# Shaping a nanobody interface with 3-dehydroquinate dehydratase

The target is 3-dehydroquinate dehydratase from Notoacmeibacter.

Target sequence: MKLAVVSSPVPGQVNAVLSNVALYLEQRSWRLAGLVQSDVDRPDRRHADMHVRVLPNGETFRISQDLGSNSRGCRLDTASLEAAVGIVTEAMSGDIDLLIVNKFGKQEAQGGGFHALIGEAVLRGIPVLTAVNNLNRAAFDDFSGGLAHELPAVEEDILGWLSKSRVGRAA

Starting nanobody, numbered sequentially along the chain: EVQLVESGGGLVQAGGSLRLFCAASGFTFSNNYDAWLRQAPGKRREWVALIKPSGSTEYADSVKDRFTISRDNAKNTVSLQMNSLKPEDTAIYFCARYSKRYGLLWGQGTQVTVSS

A model of the two together, with the target as the first chain:
């Protein structure tokens, strides 16, 4: 099964590594679909400057990190998530080399968000990279049947797995 | 404990036909993505056909117009009609399913051998 989950105990490291992998592969003409966090290579730690980038079209959505009134933590609001899903759904009708979903989050754990797109990509033999936190790990393991490939947040390990997933050769 | 089980594999001469079946046990949901994939010796597993919850179908270019995926929700089965078979169609064929409730499910595979 061409599904990998990336984890790290270091806050923010998974988002940074997935974003860097996406940039590296785009420069090598890989056809990417999905969602990565943008601006992860900037030293800006202010919550208002954090965004996600939708692949392949590059549209960005602000991550809700404003903890003013009733908001808590970083999340993509439901309307922006559904808009991103729509863009990626359309892209999946074309030739795609990799689906990157930066987070198997609360919406995916409930069967929404990118849940169906991840399932479809796996069934089409399209490699999928995602990440999951401890809160949603049980739902991810139920979804994947425990058969997802575990990867560290290390660019070389992720690229090595992707090379094996794409390149055909004799056993 | 939900399982997918393929059947209908075997030996067939080039130009012949086979029909594969995939039976799902343990559930009867009608909102599934169902697919057939195959793996030839020494090659990577490749996608063959997909049927979406809507009933829309998609095929790999190598099998388009020769293979037909279909689904019978009442019997909880998915089938692959394979016509005009070629030696290069020789592979282990796997069915797979995605559903919102059960996630991803894989069958064990069935061998198809096409002799020249």
């Amino acid at each position: 099964m061409k599904l990998a989950v990336v984890s790290s105990p270091v806050p923010g490291q998974v988002n940074a590594v997935l974003s860097n992998v996406a940039l590296y592969l785009e420069q090598r003409s890989w056809r990417l679909a999905g969602l990565v966090q943008s601006d992860v290579d900037r030293p800006d730690r202010r919550h208002a400057d954090m965004h996600v980038r939708v692949l392949p079209n590059g549209e960005t959505f602000r991550i809700s990190q404003d903890l003013g009134s009733n908001s808590r933590g970083c999340r993509l609001d439901t309307a922006s998530l559904e808009a991103a899903v729509g863009i990626v759904t359309e892209a999946m009708s074309g030739d795609i080399d990799l689906l990157i979903v930066n987070k198997f989050g609360k919406q995916e754990a409930q069967g929404g968000g990118f849940h169906a797109l991840i399932g479809e990509a796996v069934l089409r033999g399209i490699p999928v990279l995602t990440a999951v936190n401890n809160l949603n790990r049980a739902a991810f393991d139920d979804f994947s049947g425990g058969l997802a490939h575990e990867l560290p947040a290390v660019e070389e390990d992720i690229l090595g797995w992707l090379s094996k997933s794409r390149v055909g050769r004799a056993a | 404990e939900v399982q997918l089980v393929e059947s209908g594999g075997g030996l067939v001469q080039a130009g012949g036909s086979l029909r594969l079946f995939c039976a799902a046990s343990g559930f009867t949901f009608s909102n599934n993505y169902d697919a057939w994939l195959r793996q030839a010796p020494g090659k990577r597993r490749e996608w063959v056909a997909l049927i979406k919850p809507s009933g829309s179908t998609e095929y790999a270019d190598s099998v388009k117009d020769r293979f037909t995926i279909s689904r019978d929700n009442a019997k909880n089965t998915v089938s692959l009609q394979m016509n005009s078979l070629k030696p290069e169609d020789t592979a282990i064929y796997f069915c797979a399913r995605y559903s919102k409730r059960y996630g991803l499910l894989w069958g064990q595979g069935t061998q198809v051998t096409v002799s020249s």

Every structure and binding outcome here comes from computation, not from experiment.

## The CDR loops and the target's helices

Problem: Would you keep the Y33N/K52R/Y98S mutant of the starting nanobody, or drop it?

Solution: Keep it; predicted binding improves, and it becomes the current lead. In CDR1, N33 preserves the tyrosine's contact with target E120 and adds a hydrogen bond to the backbone of target A116. In CDR2, K52 only grazes target E120, whereas R52 forms a salt bridge with it, despite lying near the positive target R124. In CDR3, S98 gives up the tyrosine's hydrogen bond to target H115 and its packing against target H115, A116 and F143, retaining target G119 and L123. The pose shifts, and binder E58 gains a hydrogen bond to target S93. The new polar contacts may outweigh the lost packing, but no single change can take the credit.

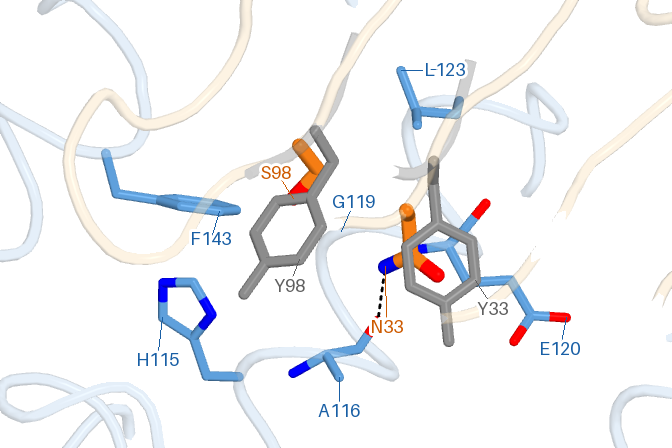
Y98S and Y33N near target H115, A116, E120 and L123, with old side chains in gray, new ones in orange and target residues in blue. Dashes in these pictures mark polar contacts in a single prediction; only those that persist from model to model count as bonds in the text.

Problem: Suppose S98Y/Y102I were present in CDR3. Would the current lead become a poorer binder?

Solution: Yes, a far poorer one by prediction. Binder S98 rests against target G119 and L123, and binder Y102 just brushes target D142, but the mutant cannot be placed reliably. The restored tyrosine may not fit the shifted pose, though Y102I could equally be responsible.

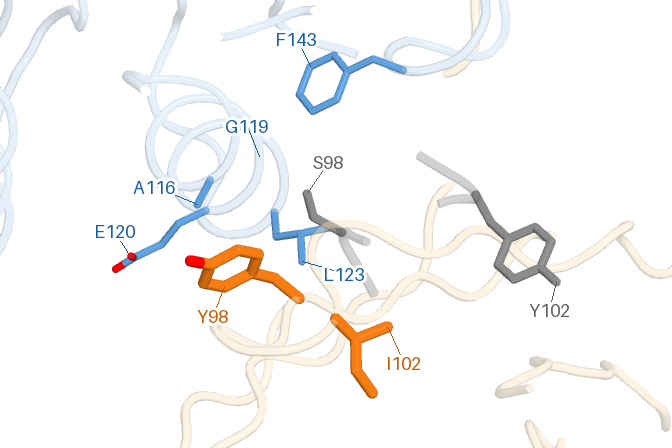
S98Y and Y102I, with target G119, E120, L123 and F143.

Problem: Is the current lead improved by A96S, at the base of CDR3?

Solution: It appears not; predicted binding worsens sharply. Alanine and serine both make only marginal contact with target L123, and binder K100 even gains contact with target Q110. The contacts do not explain the loss.

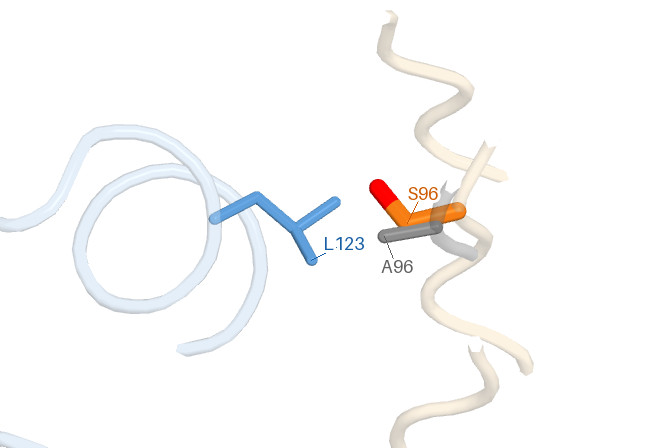
A96S beside target L123.

Problem: Does R52E, in CDR2, do anything to binding at all?

Solution: Yes, it is predicted to weaken it greatly. Binder R52 forms a salt bridge with target E120, and with glutamate there, no dependable pose emerges. The likely reason is that attraction to target E120 turns into repulsion.

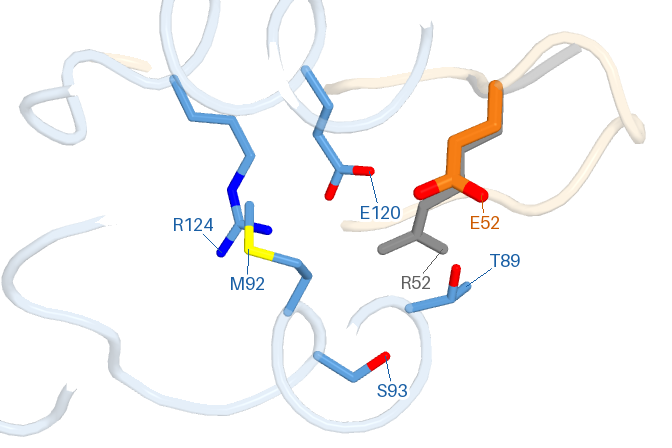
R52E laid onto the earlier design's pose, with target T89, S93, E120 and R124.

Problem: In which direction does P53L/S98I/L104E push binding?

Solution: Steeply downward, in the prediction. The mutant has no trustworthy pose. Binder P53, in CDR2, has no lasting target contact to lose, and S98 lies against target G119 and L123. Binder L104, in CDR3, nestles among target M1, V122, L123 and F143. A charge in that oily patch is a plausible culprit, although the three changes are not separated.

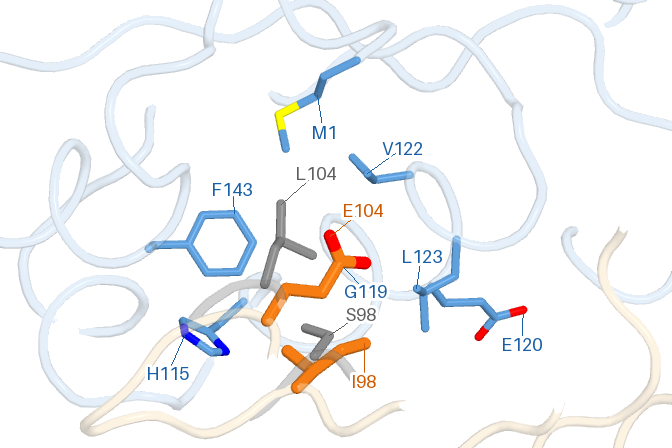
L104E and S98I, with target M1, G119, V122, L123 and F143.

Problem: Would you keep the N33Y/K100R/L104F mutant or drop it?

Solution: Drop it; modelled binding suffers. The nanobody adopts a different pose. Binder Y33 hydrogen-bonds to target E120 and touches target R124, but lacks the asparagine's bond to target A116. In CDR3, binder position 100 moves from target G111 to T89. Binder F104 keeps target L123 and F143, trades M1 and V122 for G119, and makes its backbone hydrogen bond to target H115 instead of F143. With so much rearranged, the loss cannot be assigned to one change.

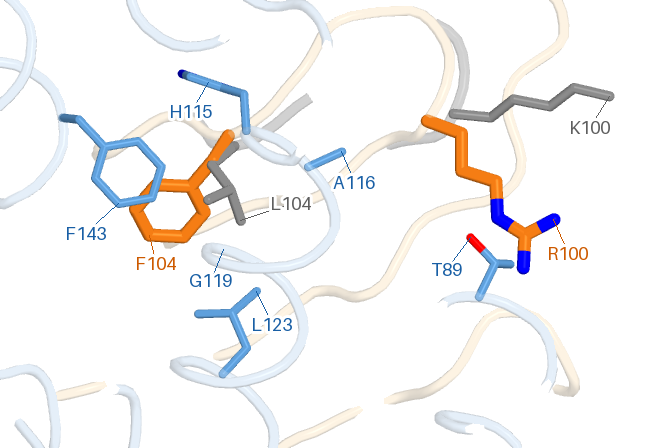
L104F and K100R with the old binder laid onto the new pose, near target T89, H115, L123 and F143.

Problem: Suppose R52K/S98G/S99D were present. Would the current lead become a poorer binder?

Solution: Yes, a much poorer one is expected. Binder K52 preserves the salt bridge to target E120, so that bridge alone is not enough. Binder G98 loses the serine's packing against target G119 and hardly reaches L123, while binder position 99 skims target H115 before and after. Binder K100 also leaves target G111. Glycine may loosen CDR3, but any of the changes could contribute.

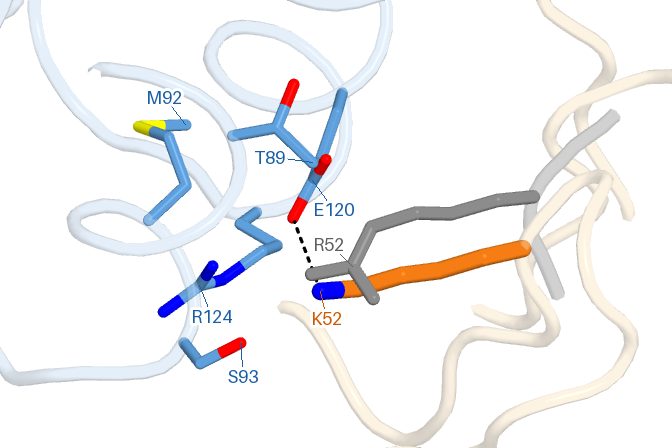
R52K with target T89, S93, E120 and R124.

Problem: Is the current lead improved by S99R, in CDR3?

Solution: It appears not; computed binding falls a long way. Serine skims target H115, and arginine adds only a glancing contact with target F143. Meanwhile binder L104 loses both its packing and its backbone hydrogen bond with target F143, and binder L50 parts from target R124. The long side chain probably disturbs how the loop sits.

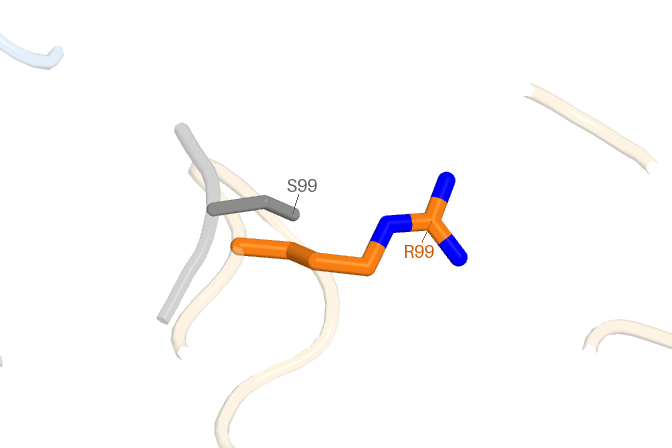
S99R, with no target residue near enough to be drawn.

Problem: Does R52T do anything to binding at all?

Solution: Yes, it weakens predicted binding severely. Threonine makes no lasting target contact, so the salt bridge to target E120 disappears. So do the hydrogen bonds from binder N33 to target A116 and from binder E58 to target S93. New contacts from binder W47 and E58 to target R169 do not compensate. Arginine's reach seems to help hold its neighbours in place.

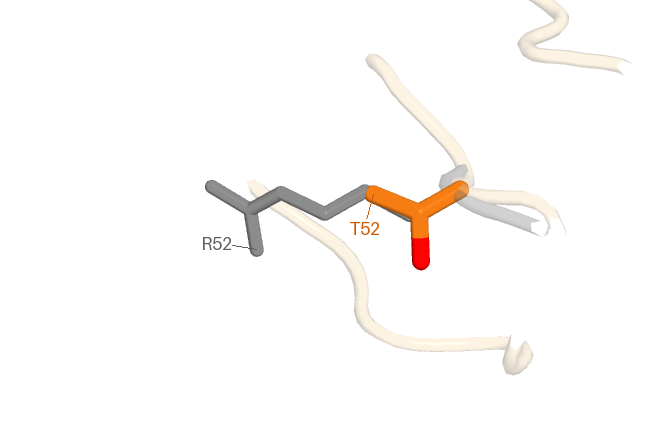
R52T with the old binder laid onto the new pose and no target residue near enough to be drawn.

Problem: In which direction does L50M/G103Y push binding?

Solution: Far downward, by prediction. Binder L50, in CDR2, lies against target E120, L123 and R124, and binder G103, in CDR3, grazes target F143. The mutant finds no convincing pose. Methionine may fit less snugly, or tyrosine may disrupt a loop shape that needs glycine; this pair cannot tell us which.

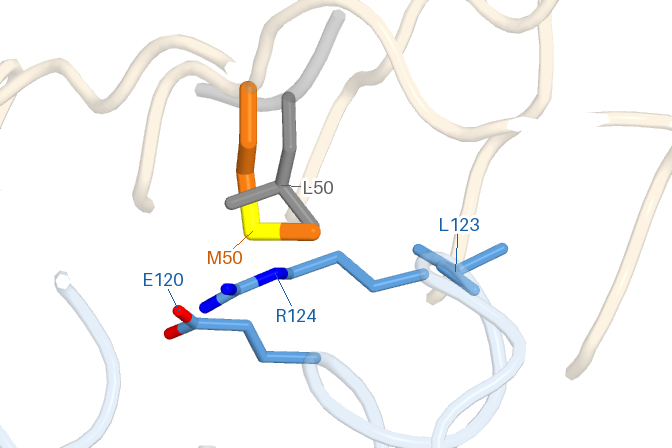
L50M with target E120, L123 and R124.

## CDR3 and the patch around target L123

Problem: Would you keep the R101E/L104F mutant or drop it?

Solution: Keep it; predicted binding improves, and this is now the current lead. Binder position 101 has no persistent target contact with either charge. Binder F104 retains the leucine's packing against target M1, V122, L123 and F143 and adds G119, though the backbone hydrogen bond to target F143 goes. Binder R52 also gains target T89, and binder K100 gains target Q110. The ring plausibly fills the hydrophobic patch better, but R101E may contribute, and L104F fares worse in its earlier combination.

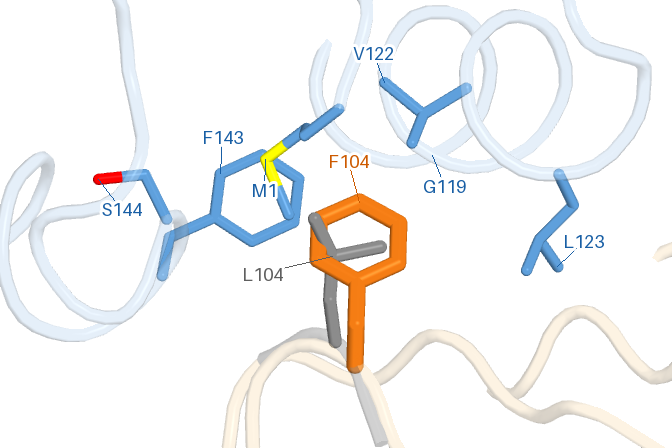
L104F among target M1, G119, V122, L123 and F143.

Problem: Suppose L50I/S98L were present. Would the current lead become a poorer binder?

Solution: Yes, a far poorer one in the model. Binder I50 keeps target E120 and L123 but loses R124. Binder L98 reaches target H115 and F143 while giving up L123, and binder N33 stops packing against target E120. Isoleucine's earlier branch point or the extra bulk at 98 may spoil the fit.

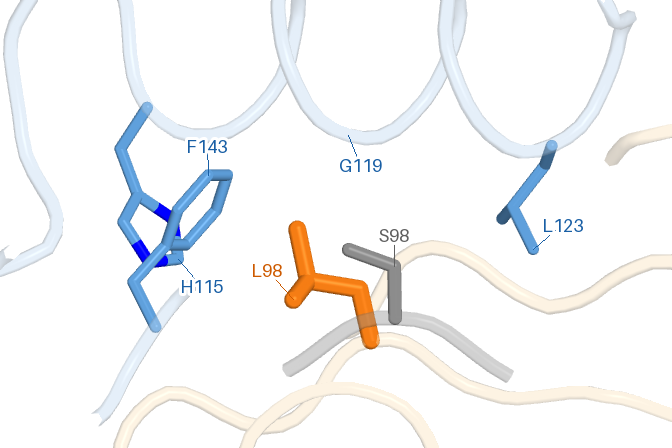
S98L with target H115, G119, L123 and F143.

## CDR2 and the surface around target E120

Problem: Is the current lead, now carrying R101E/L104F, improved by R52E?

Solution: It appears not; predicted binding worsens drastically. Binder R52 touches target T89 as well as pairing with target E120, and glutamate again leaves the nanobody without a reliable pose. The CDR3 changes do not seem to offset two acids facing each other.

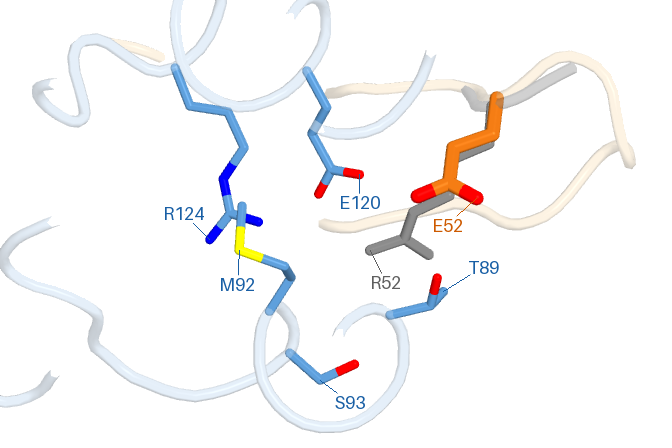
R52E laid onto the earlier design's pose, near target T89, S93, E120 and R124.

Problem: Does R52K on its own do anything to binding at all?

Solution: Yes, it is expected to weaken it greatly. Lysine keeps the charge but holds neither target E120 nor T89. The pose shifts: binder N33 loses its bond to target A116, binder W47 leaves target R124, and binder L50 leaves target E120. New hydrogen bonds from binder S98 to the backbone of target A116 and E120 do not make up for this. Arginine's longer side chain and flat, hydrogen-bonding tip appear to matter beyond its charge.

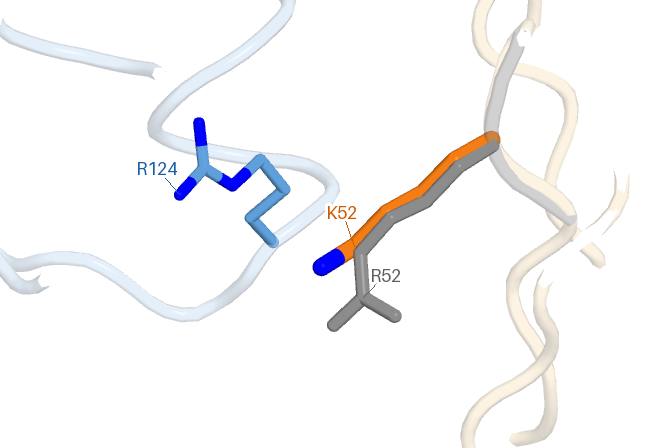
R52K with the old binder laid onto the new pose, beside target R124.

Problem: In which direction does E58I, in CDR2, push binding?

Solution: Upward, by prediction, making this mutant the current lead. Binder E58 hydrogen-bonds to target S93, whereas I58 packs against target R124, presumably along its nonpolar stem. Binder R52 takes over the bond to target S93 and adds another to the backbone of target T89. Removing the acid may free the arginine to engage the target more fully.

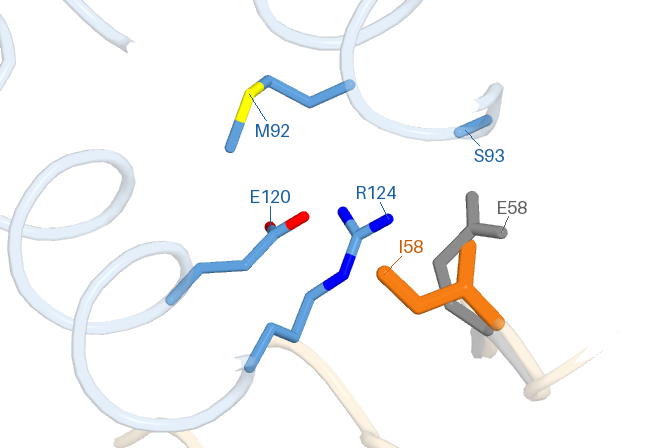
E58I with target M92, S93, E120 and R124.

Problem: Would you keep the L50N/R52H/R97H mutant or drop it?

Solution: Drop it; modelled binding suffers heavily. Binder N50 keeps target R124 but loses E120 and L123. Binder H52 hydrogen-bonds to target E120, without the salt bridge or the bonds to target T89 and S93. Binder position 97, in CDR3, hardly touches target L123 either way. The two CDR2 changes are the likelier causes, since both remove close contacts.

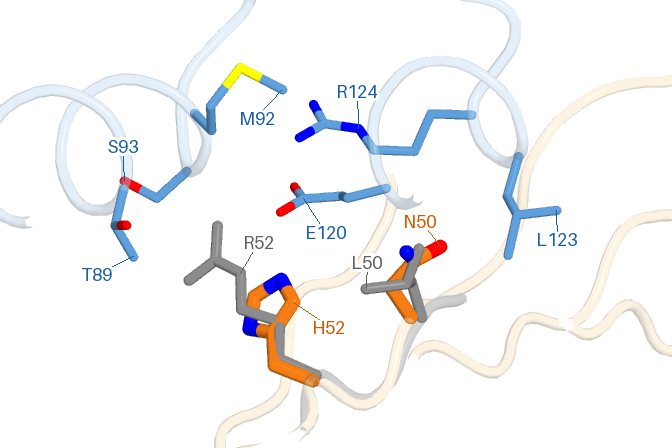
R52H and L50N, with target T89, S93, E120, L123 and R124.

## CDR1 and the tip of CDR3

Problem: Suppose A35S were present in CDR1. Would the current lead become a poorer binder?

Solution: No, it is predicted to be about as good as before, and the change is not carried forward. Alanine and serine both rest against target L123, suggesting room for a hydroxyl but no benefit from it.

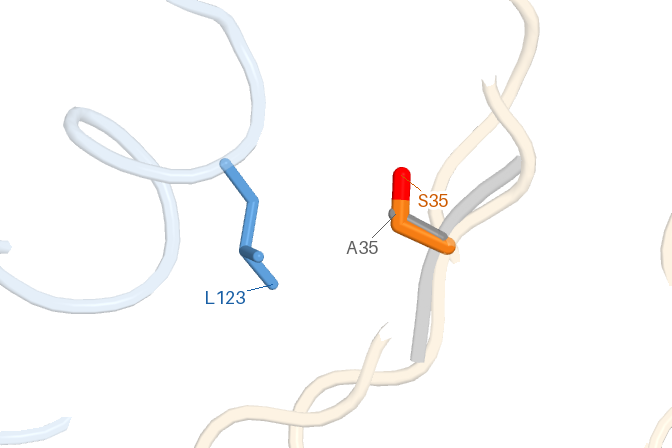
A35S beside target L123.

Problem: Is the current lead improved by K100N, in CDR3?

Solution: It appears not; predicted binding hardly moves, so the lysine stays. Binder K100 touches target Q110 and G111, while N100 keeps G111 and exchanges Q110 for a hydrogen bond to target H115. The trade seems roughly even.

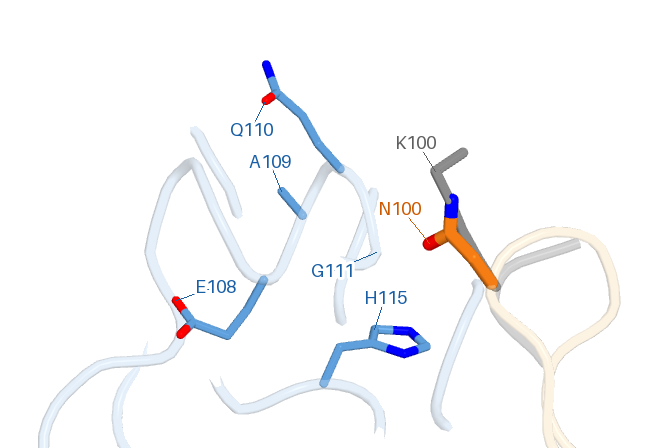
K100N with target Q110, G111 and H115.

## The whole interface

The best design carries Y33N/K52R/E58I/Y98S/R101E/L104F. It is predicted to bind far better than the starting nanobody, with a confidently modelled interface.

Final sequence: EVQLVESGGGLVQAGGSLRLFCAASGFTFSNNNDAWLRQAPGKRREWVALIRPSGSTIYADSVKDRFTISRDNAKNTVSLQMNSLKPEDTAIYFCARSSKEYGFLWGQGTQVTVSS

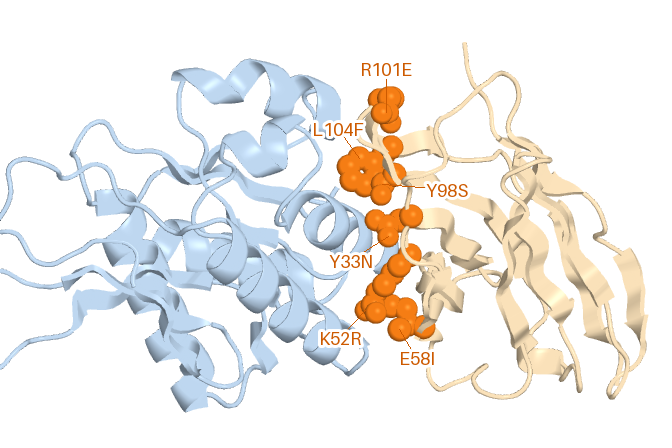
The final complex, with the target in pale blue, the binder in pale orange and side chains that differ from the start as orange spheres.

The predictions favor arginine at binder position 52, where it pairs with target E120 and hydrogen-bonds to target T89 and S93. Lysine, threonine and glutamate each fare much worse as single changes. Nearby, they favor isoleucine over glutamate at binder 58, joining binder W47 and L50 against target R124.

They also favor nonpolar cover for target L123, supplied by binder A35, L50, F104 and W106, with F104 extending to target M1, G119, V122 and F143. Binder N33 bonds to the backbone of target A116, and a small serine at binder 98 lies against target G119 and L123. Support for N33, L50, S98 and F104 is less direct, because each is changed only in combination.

Binder 35 tolerates serine, and binder 100 tolerates asparagine. The predictions argue against replacing R52, and against A96S and S99R, even though those two positions scarcely touch the target. More tentatively, they discourage bulk at binder 98 or 103 and a negative charge at binder 104.